# Minibinder variants against a bacterial molybdopterin oxidoreductase

The target is a bacterial molybdopterin oxidoreductase, or possibly one domain of it. Its site spans strands, neighbouring loops and a helical face, mixing prolines and aliphatic side chains with basic residues.

Target sequence: MSNIEQRTDICLRCPRGCEIHTVLNDKHEILKMEGNNCKLGPEYVKQEIEDPRRILPTSVRVRNGVRPLAPVWTPQAIPKAMLLELAAESRTIELDAPVHVGDIVLSNWKGLGIDLVASGEVASNT

Starting binder, 65 residues: MTFKEIEKIMKKKLADQFDDIELVEIPFEEDGGYSAIFEDKNDIIIAVEFDDDGNILNIFPGDHQ

Backbone model:
Amino acid sequence: MSNIEQRTDICLRCPRGCEIHTVLNDKHEILKMEGNNCKLGPEYVKQEIEDPRRILPTSVRVRNGVRPLAPVWTPQAIPKAMLLELAAESRTIELDAPVHVGDIVLSNWKGLGIDLVASGEVASNT
Amino acid sequence: MTFKEIEKIMKKKLADQFDDIELVEIPFEEDGGYSAIFEDKNDIIIAVEFDDDGNILNIFPGDHQ
């Protein structure tokens, strides 16, 4: 079966952290799954196969701050395929100090409900 | 510093905390430092701020959902 794919996932839906081993065909259909201990494990793996999402932590430029960069993140995971595009967008953003945790840095990116939010403080140096 | 130089240095410095990281994005450079995005073997995204000497200033790991 040259078209068999194997993957290992750590389920993040509960503190158990189940290590789930999944065998897939070339159409990404699940053939076999081991290591799951509740319904959340298989649901988690299916999500990772069909629509993988990640939190993007990145930095944006700060004018007149005690540091030149402020950490920002997506409060909600975004499609994995969009991570690099949003990271590139963050390179075009420049904030004026002071920056406070929770400040909305970018709102509703591409109309997709994706926000970048400051995750660290940057005090003004002026 | 080049893309490959940053990846090499950060793999070495971060080996105690993260395994098999890769540099994912072109580092953002500003006076006195860099910001770069890495992913680990589970595709978790990690932002790292570091200085011109490669000393790590801050690490911001992301999470799965």

All structures and outcomes here are computed predictions, with no binding measurements behind them. Each design is built on the running best, initially the starting binder, and compared with it. Edits carry forward only where stated.

## His64→Asp

His64→Asp on the binder leaves predicted binding level with the running best. The histidine, in the binder's tail, lies against target Leu12 and Arg54 and hydrogen-bonds to target Tyr44. Aspartate holds no lasting contact and its neighbours also let go, suggesting that these tail contacts are dispensable.

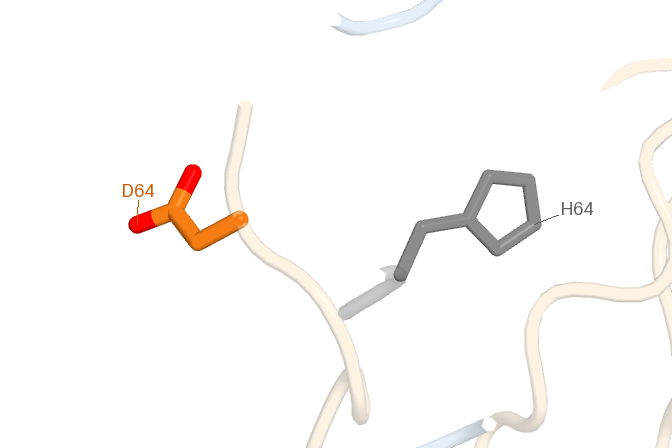
His64→Asp, with the old side chain gray and the new orange; target residues, blue in other close-ups, are too distant to appear. The close-ups each come from a single predicted structure, whose polar contacts are dashed; some don't hold up in repeat predictions, and the text doesn't count them.

## His64→Glu

It would seem that His64→Glu leaves modelled affinity where it was. Glutamate settles against target Ile55 and Trp73, while binder Asp63 and Gln65 lose their contacts. The tail apparently rearranges at little cost.

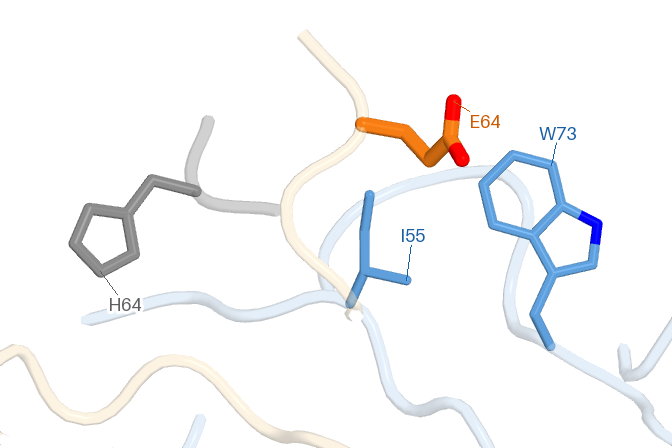
His64→Glu beside target Ile55 and Trp73.

## Ile37→His

With Ile37→His, predicted binding appears diminished. The isoleucine, on strand 2, grazes target Leu56, Pro57, Thr58 and Ala87, and the variant cannot be placed reliably. A polar ring probably suits this largely nonpolar patch poorly.

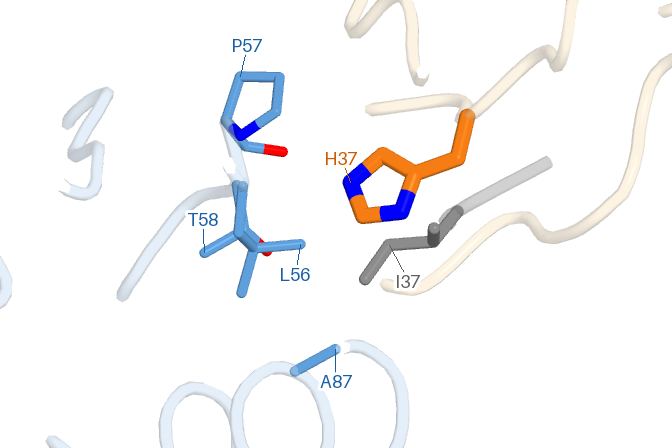
Ile37→His among target Leu56, Pro57, Thr58 and Ala87.

## Ser35→Asn + Asn42→Gln + His64→Asp

These three edits send predicted binding far below the running best. Beforehand, binder Ser35 on strand 2 hydrogen-bonds to target Ser59, and binder loop residue Asn42 brushes target Arg54. Afterwards, no dependable complex emerges. His64→Asp is neutral alone, so suspicion falls on the other two edits or the combination.

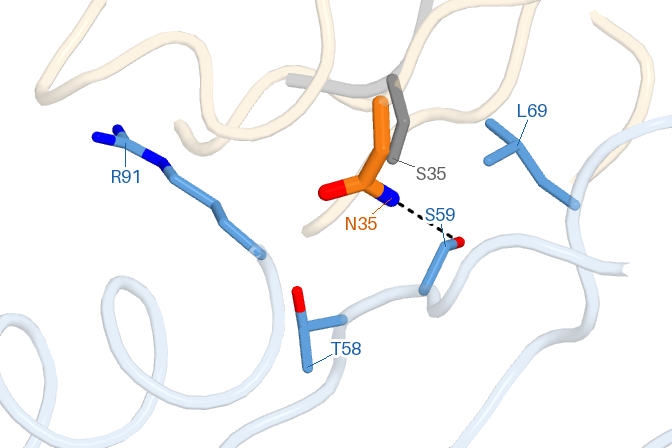
Ser35→Asn with target Thr58, Ser59, Leu69 and Arg91.

## Gln65→Met

Gln65→Met seems to leave computed affinity unchanged. The binder's terminal residue trades its place against target Ala77 for a glancing contact with target Leu12, and nearby tail contacts again lapse without evident penalty.

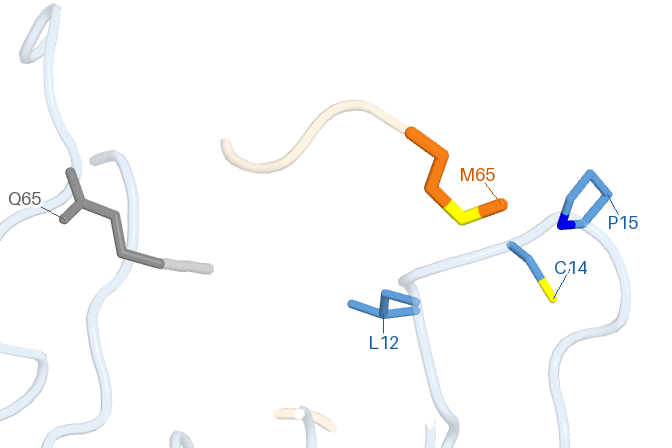
Gln65→Met near target Leu12, Cys14 and Pro15.

## Ile45→Thr

In the presence of Ile45→Thr, modelled binding appears greatly diminished. Isoleucine reaches from strand 3 to target Pro57 and Leu83, whereas with threonine the binder's placement becomes uncertain. The smaller, polar side chain likely fails to fill this hydrophobic contact.

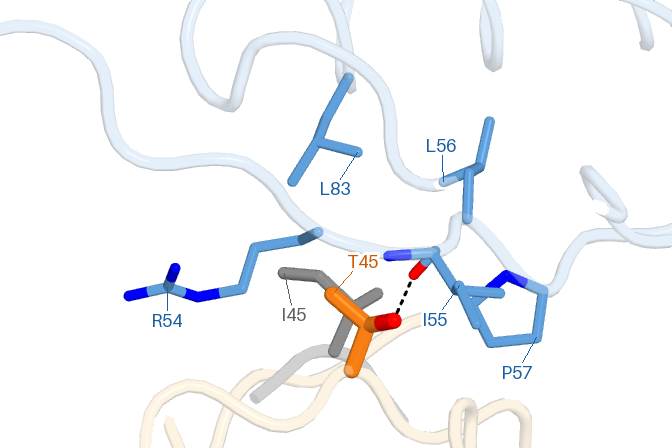
Ile45→Thr facing target Arg54, Pro57 and Leu83.

## Ile26→Arg

Ile26→Arg on the binder takes predicted binding sharply down. This loop residue makes a backbone hydrogen bond to target Arg91, and the variant has no well-defined docking. Repulsion between the arginines or a distorted loop could be responsible.

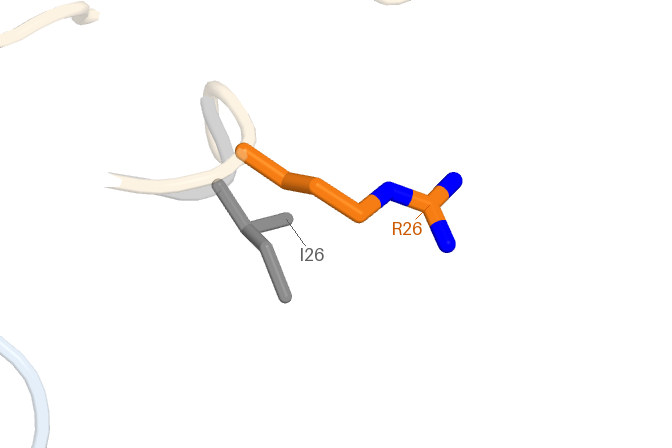
Ile26→Arg overlaid on the earlier pose, with no target residue in range.

## Phe60→Met

It would seem that Phe60→Met leaves predicted affinity much higher, and this design becomes the running best. Both side chains rest on target Pro71 from strand 4, and the tail contacts that disappear are also lost in neutral designs. The contacts therefore do not explain the gain, though flexible methionine may fit the proline better.

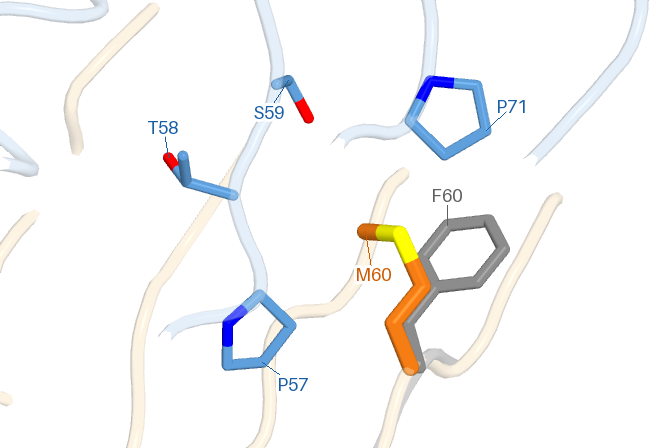
Phe60→Met with target Pro57, Thr58, Ser59 and Pro71.

## Val24→Leu + Glu30→Gly + Asp63→Lys

With these edits, computed binding appears enhanced, and all three carry forward. In the binder's loops, Leu24 keeps valine's contact with target Leu84, and Lys63 newly skims target Ile55 and Trp73. On strand 1, Gly30 gives up a salt bridge to target Arg61, which gains a backbone hydrogen bond from binder Glu29. Binder Glu39 and Asp43 form salt bridges with target Lys80 and Arg54, respectively. No single edit can be credited.

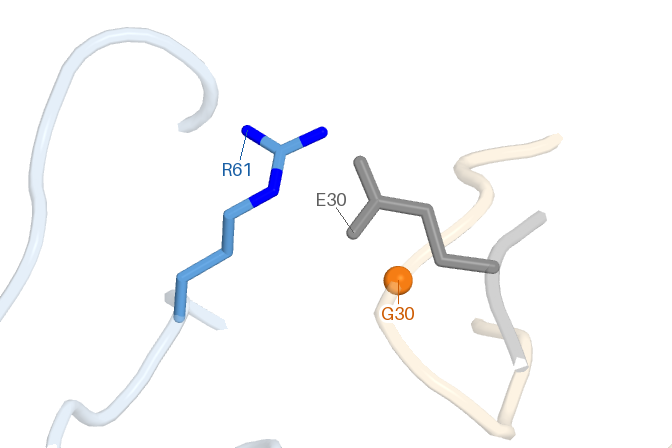
Glu30→Gly beside target Arg61.

## Glu49→Phe

Glu49→Phe brings predicted binding down against the running best. On strand 3, the ring retains contact with target Ser59 and Leu69 and adds Ala70 and Pro71, but loses glutamate's hydrogen bond to that serine. The bond seems worth more than the extra packing.

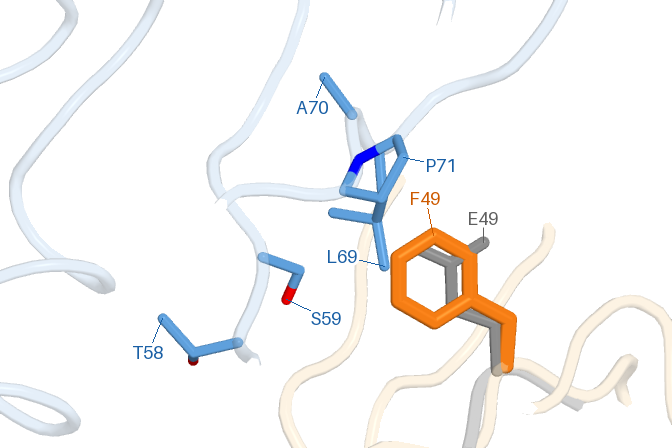
Glu49→Phe against target Ser59, Leu69, Ala70 and Pro71.

## Gly62→Asp

Gly62→Asp seems to leave modelled affinity lower. The loop glycine lightly touches target Ile55 and Pro57, while aspartate finds no stable partner. A charge may be unwelcome beside these nonpolar residues.

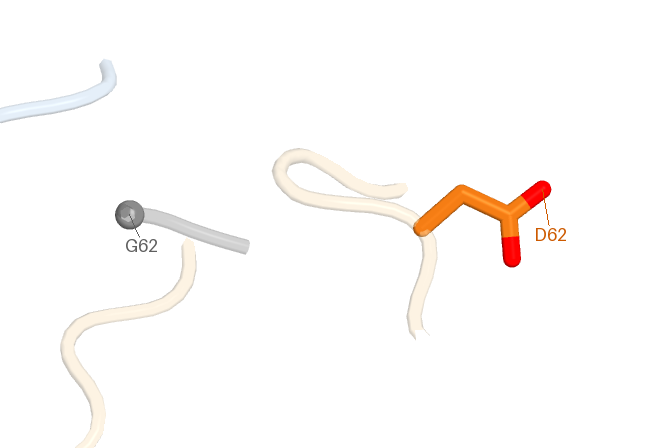
Gly62→Asp, with no target residue near enough to show.

## Gly33→Ile

In the presence of Gly33→Ile, predicted binding appears enhanced, making this the running best. Glycine on strand 2 scarcely reaches target Leu69. Isoleucine covers both it and target Pro68, and binder Asp31 also meets that proline. The gain plausibly comes from burying more hydrophobic surface.

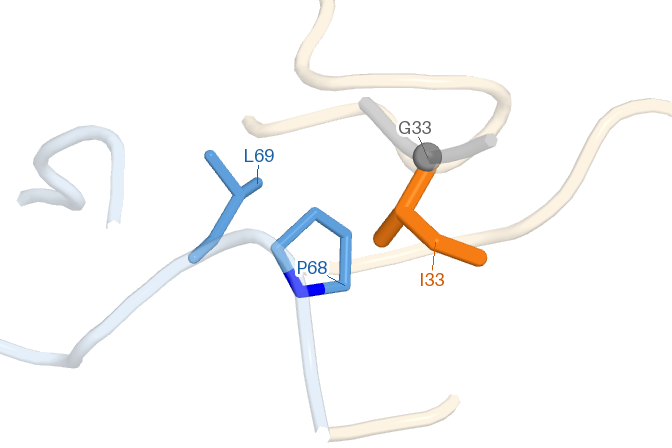
Gly33→Ile beside target Pro68 and Leu69.

## Gln17→Arg + Phe28→Glu + Lys63→His

Together these edits put computed binding below the running best. Binder Phe28 on strand 1 spans target Arg61, Leu69 and Arg91, and glutamate keeps only the last. Binder position 17, on the helix, stays off the interface, and position 63 remains marginal. Losing the ring is the likeliest cause, though it is not isolated here.

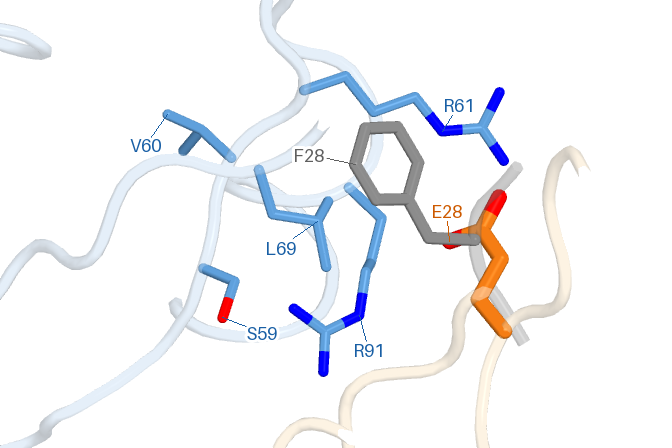
Phe28→Glu with target Arg61, Leu69 and Arg91.

## Gln17→Met + Ser35→Glu + Ile45→Met

It would seem that this combination leaves predicted affinity far lower. Binder Met17 makes no lasting contact, Glu35 hydrogen-bonds to target Thr58 and Ser59, and binder Met45 keeps target Pro57 and Leu83 but loses Arg54. Links to target Arg91, Arg61 and Pro68 vanish elsewhere. Glutamate may crowd the interface or methionine may fit poorly, and the two cannot be separated.

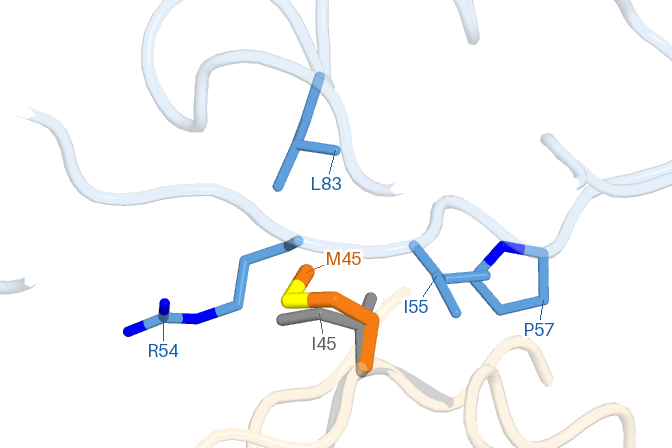
Ile45→Met with target Arg54, Ile55, Pro57 and Leu83.

## Phe28→Pro

With Phe28→Pro, modelled binding appears diminished. Like glutamate earlier, proline retains target Arg91 but loses target Arg61 and Leu69. This single edit supports a role for the broad aromatic ring, although proline may also disturb the strand.

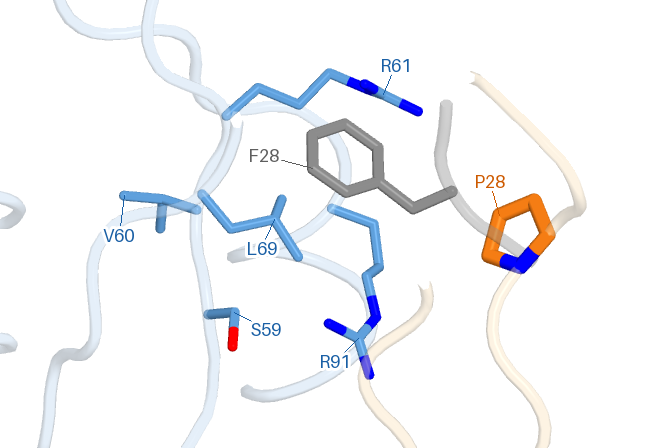
Phe28→Pro near target Arg61, Leu69 and Arg91.

## Ser35→Leu

Ser35→Leu on the binder moves predicted binding down. Leucine presses against target Thr58 and Ser59 without serine's hydrogen bond, and binder Phe28, Glu29 and Asp31 each lose a contact. Its bulk probably shifts the adjacent strand.

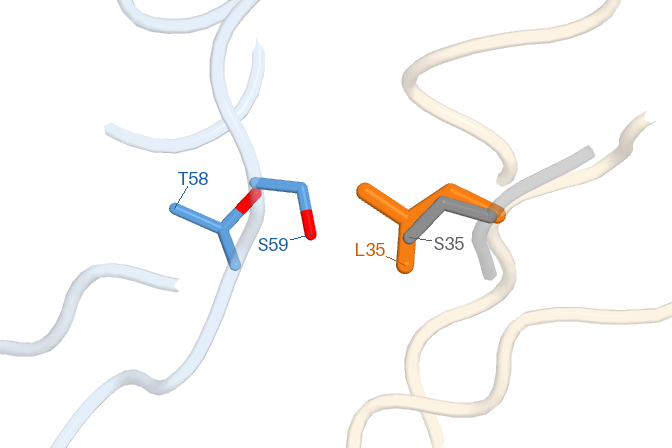
Ser35→Leu against target Thr58 and Ser59.

## Gly62→Leu

Gly62→Leu seems to leave computed affinity about where it was. Leucine loses glycine's faint contacts, while binder Pro61 gains target Pro57 and binder His64 leaves target Ile55 and Trp73. This suggests that aspartate's penalty here reflects charge more than size.

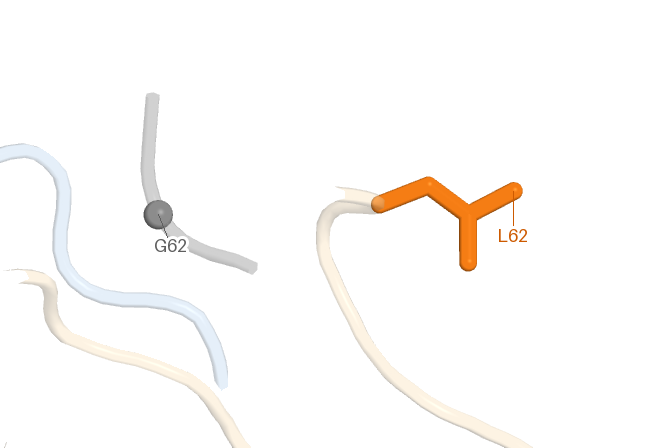
Gly62→Leu, with no target residue close enough to draw.

## Phe28→Glu + Tyr34→Gly + Ser35→Thr

In the presence of these edits, predicted binding appears severely diminished. Binder Glu28 holds none of the ring's contacts, and Gly34 on strand 2 loses tyrosine's light touch on target Leu69. Binder Thr35 hydrogen-bonds to target Arg91 instead of Ser59. Removing two aromatics may loosen both sheet and interface, but each edit's share is unknown.

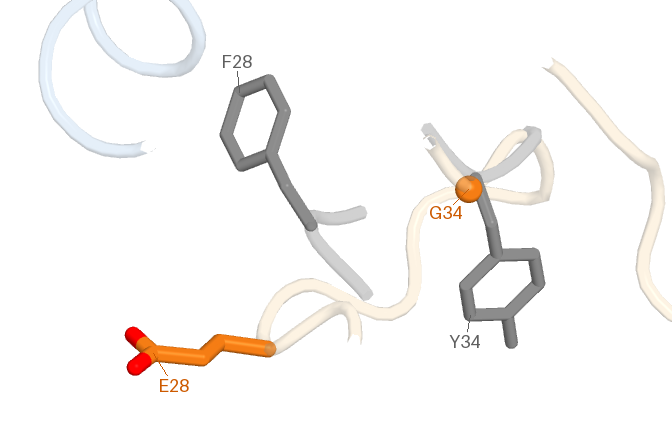
Phe28→Glu and Tyr34→Gly, with no target residue in range.

## The best design and what the target favors

The best design carries Val24→Leu + Glu30→Gly + Gly33→Ile + Phe60→Met + Asp63→Lys and is predicted to bind far better than the start.

Final sequence: MTFKEIEKIMKKKLADQFDDIELLEIPFEGDGIYSAIFEDKNDIIIAVEFDDDGNILNIMPGKHQ

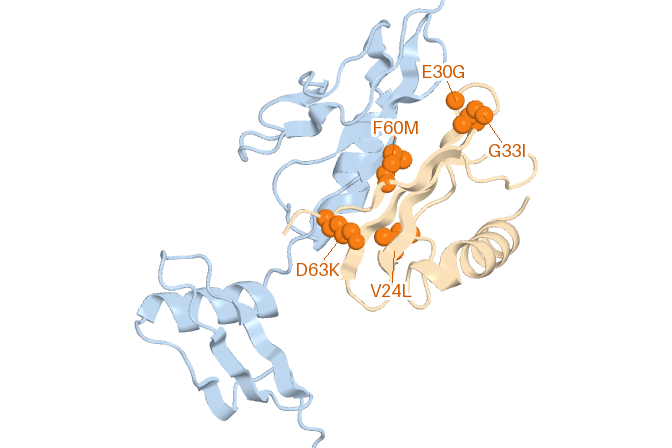
The final complex, with the target pale blue, the binder pale orange and side chains that differ from the start as orange spheres.

The predictions favor a binder sheet with well-fitted hydrophobic side chains: Ile45 on target Pro57 and Leu83, Met60 on target Pro71, Ile33 on target Pro68 and Leu69, and aromatic Phe28 across target Arg61, Leu69 and Arg91. The binder's small Ser35 and its Glu49 supply hydrogen bonds to target Ser59. Acidic binder residues Glu25, Glu39 and Asp43 pair with target Arg91, Lys80 and Arg54, though no edit tests them directly.

Binder positions 64 and 65 tolerate the substitutions tried. The predictions argue against polar replacements at binder positions 37 and 45, arginine at 26, aspartate at 62, anything larger than serine at 35, removing the ring at 28, and trading the hydrogen bond at 49 for hydrophobic bulk.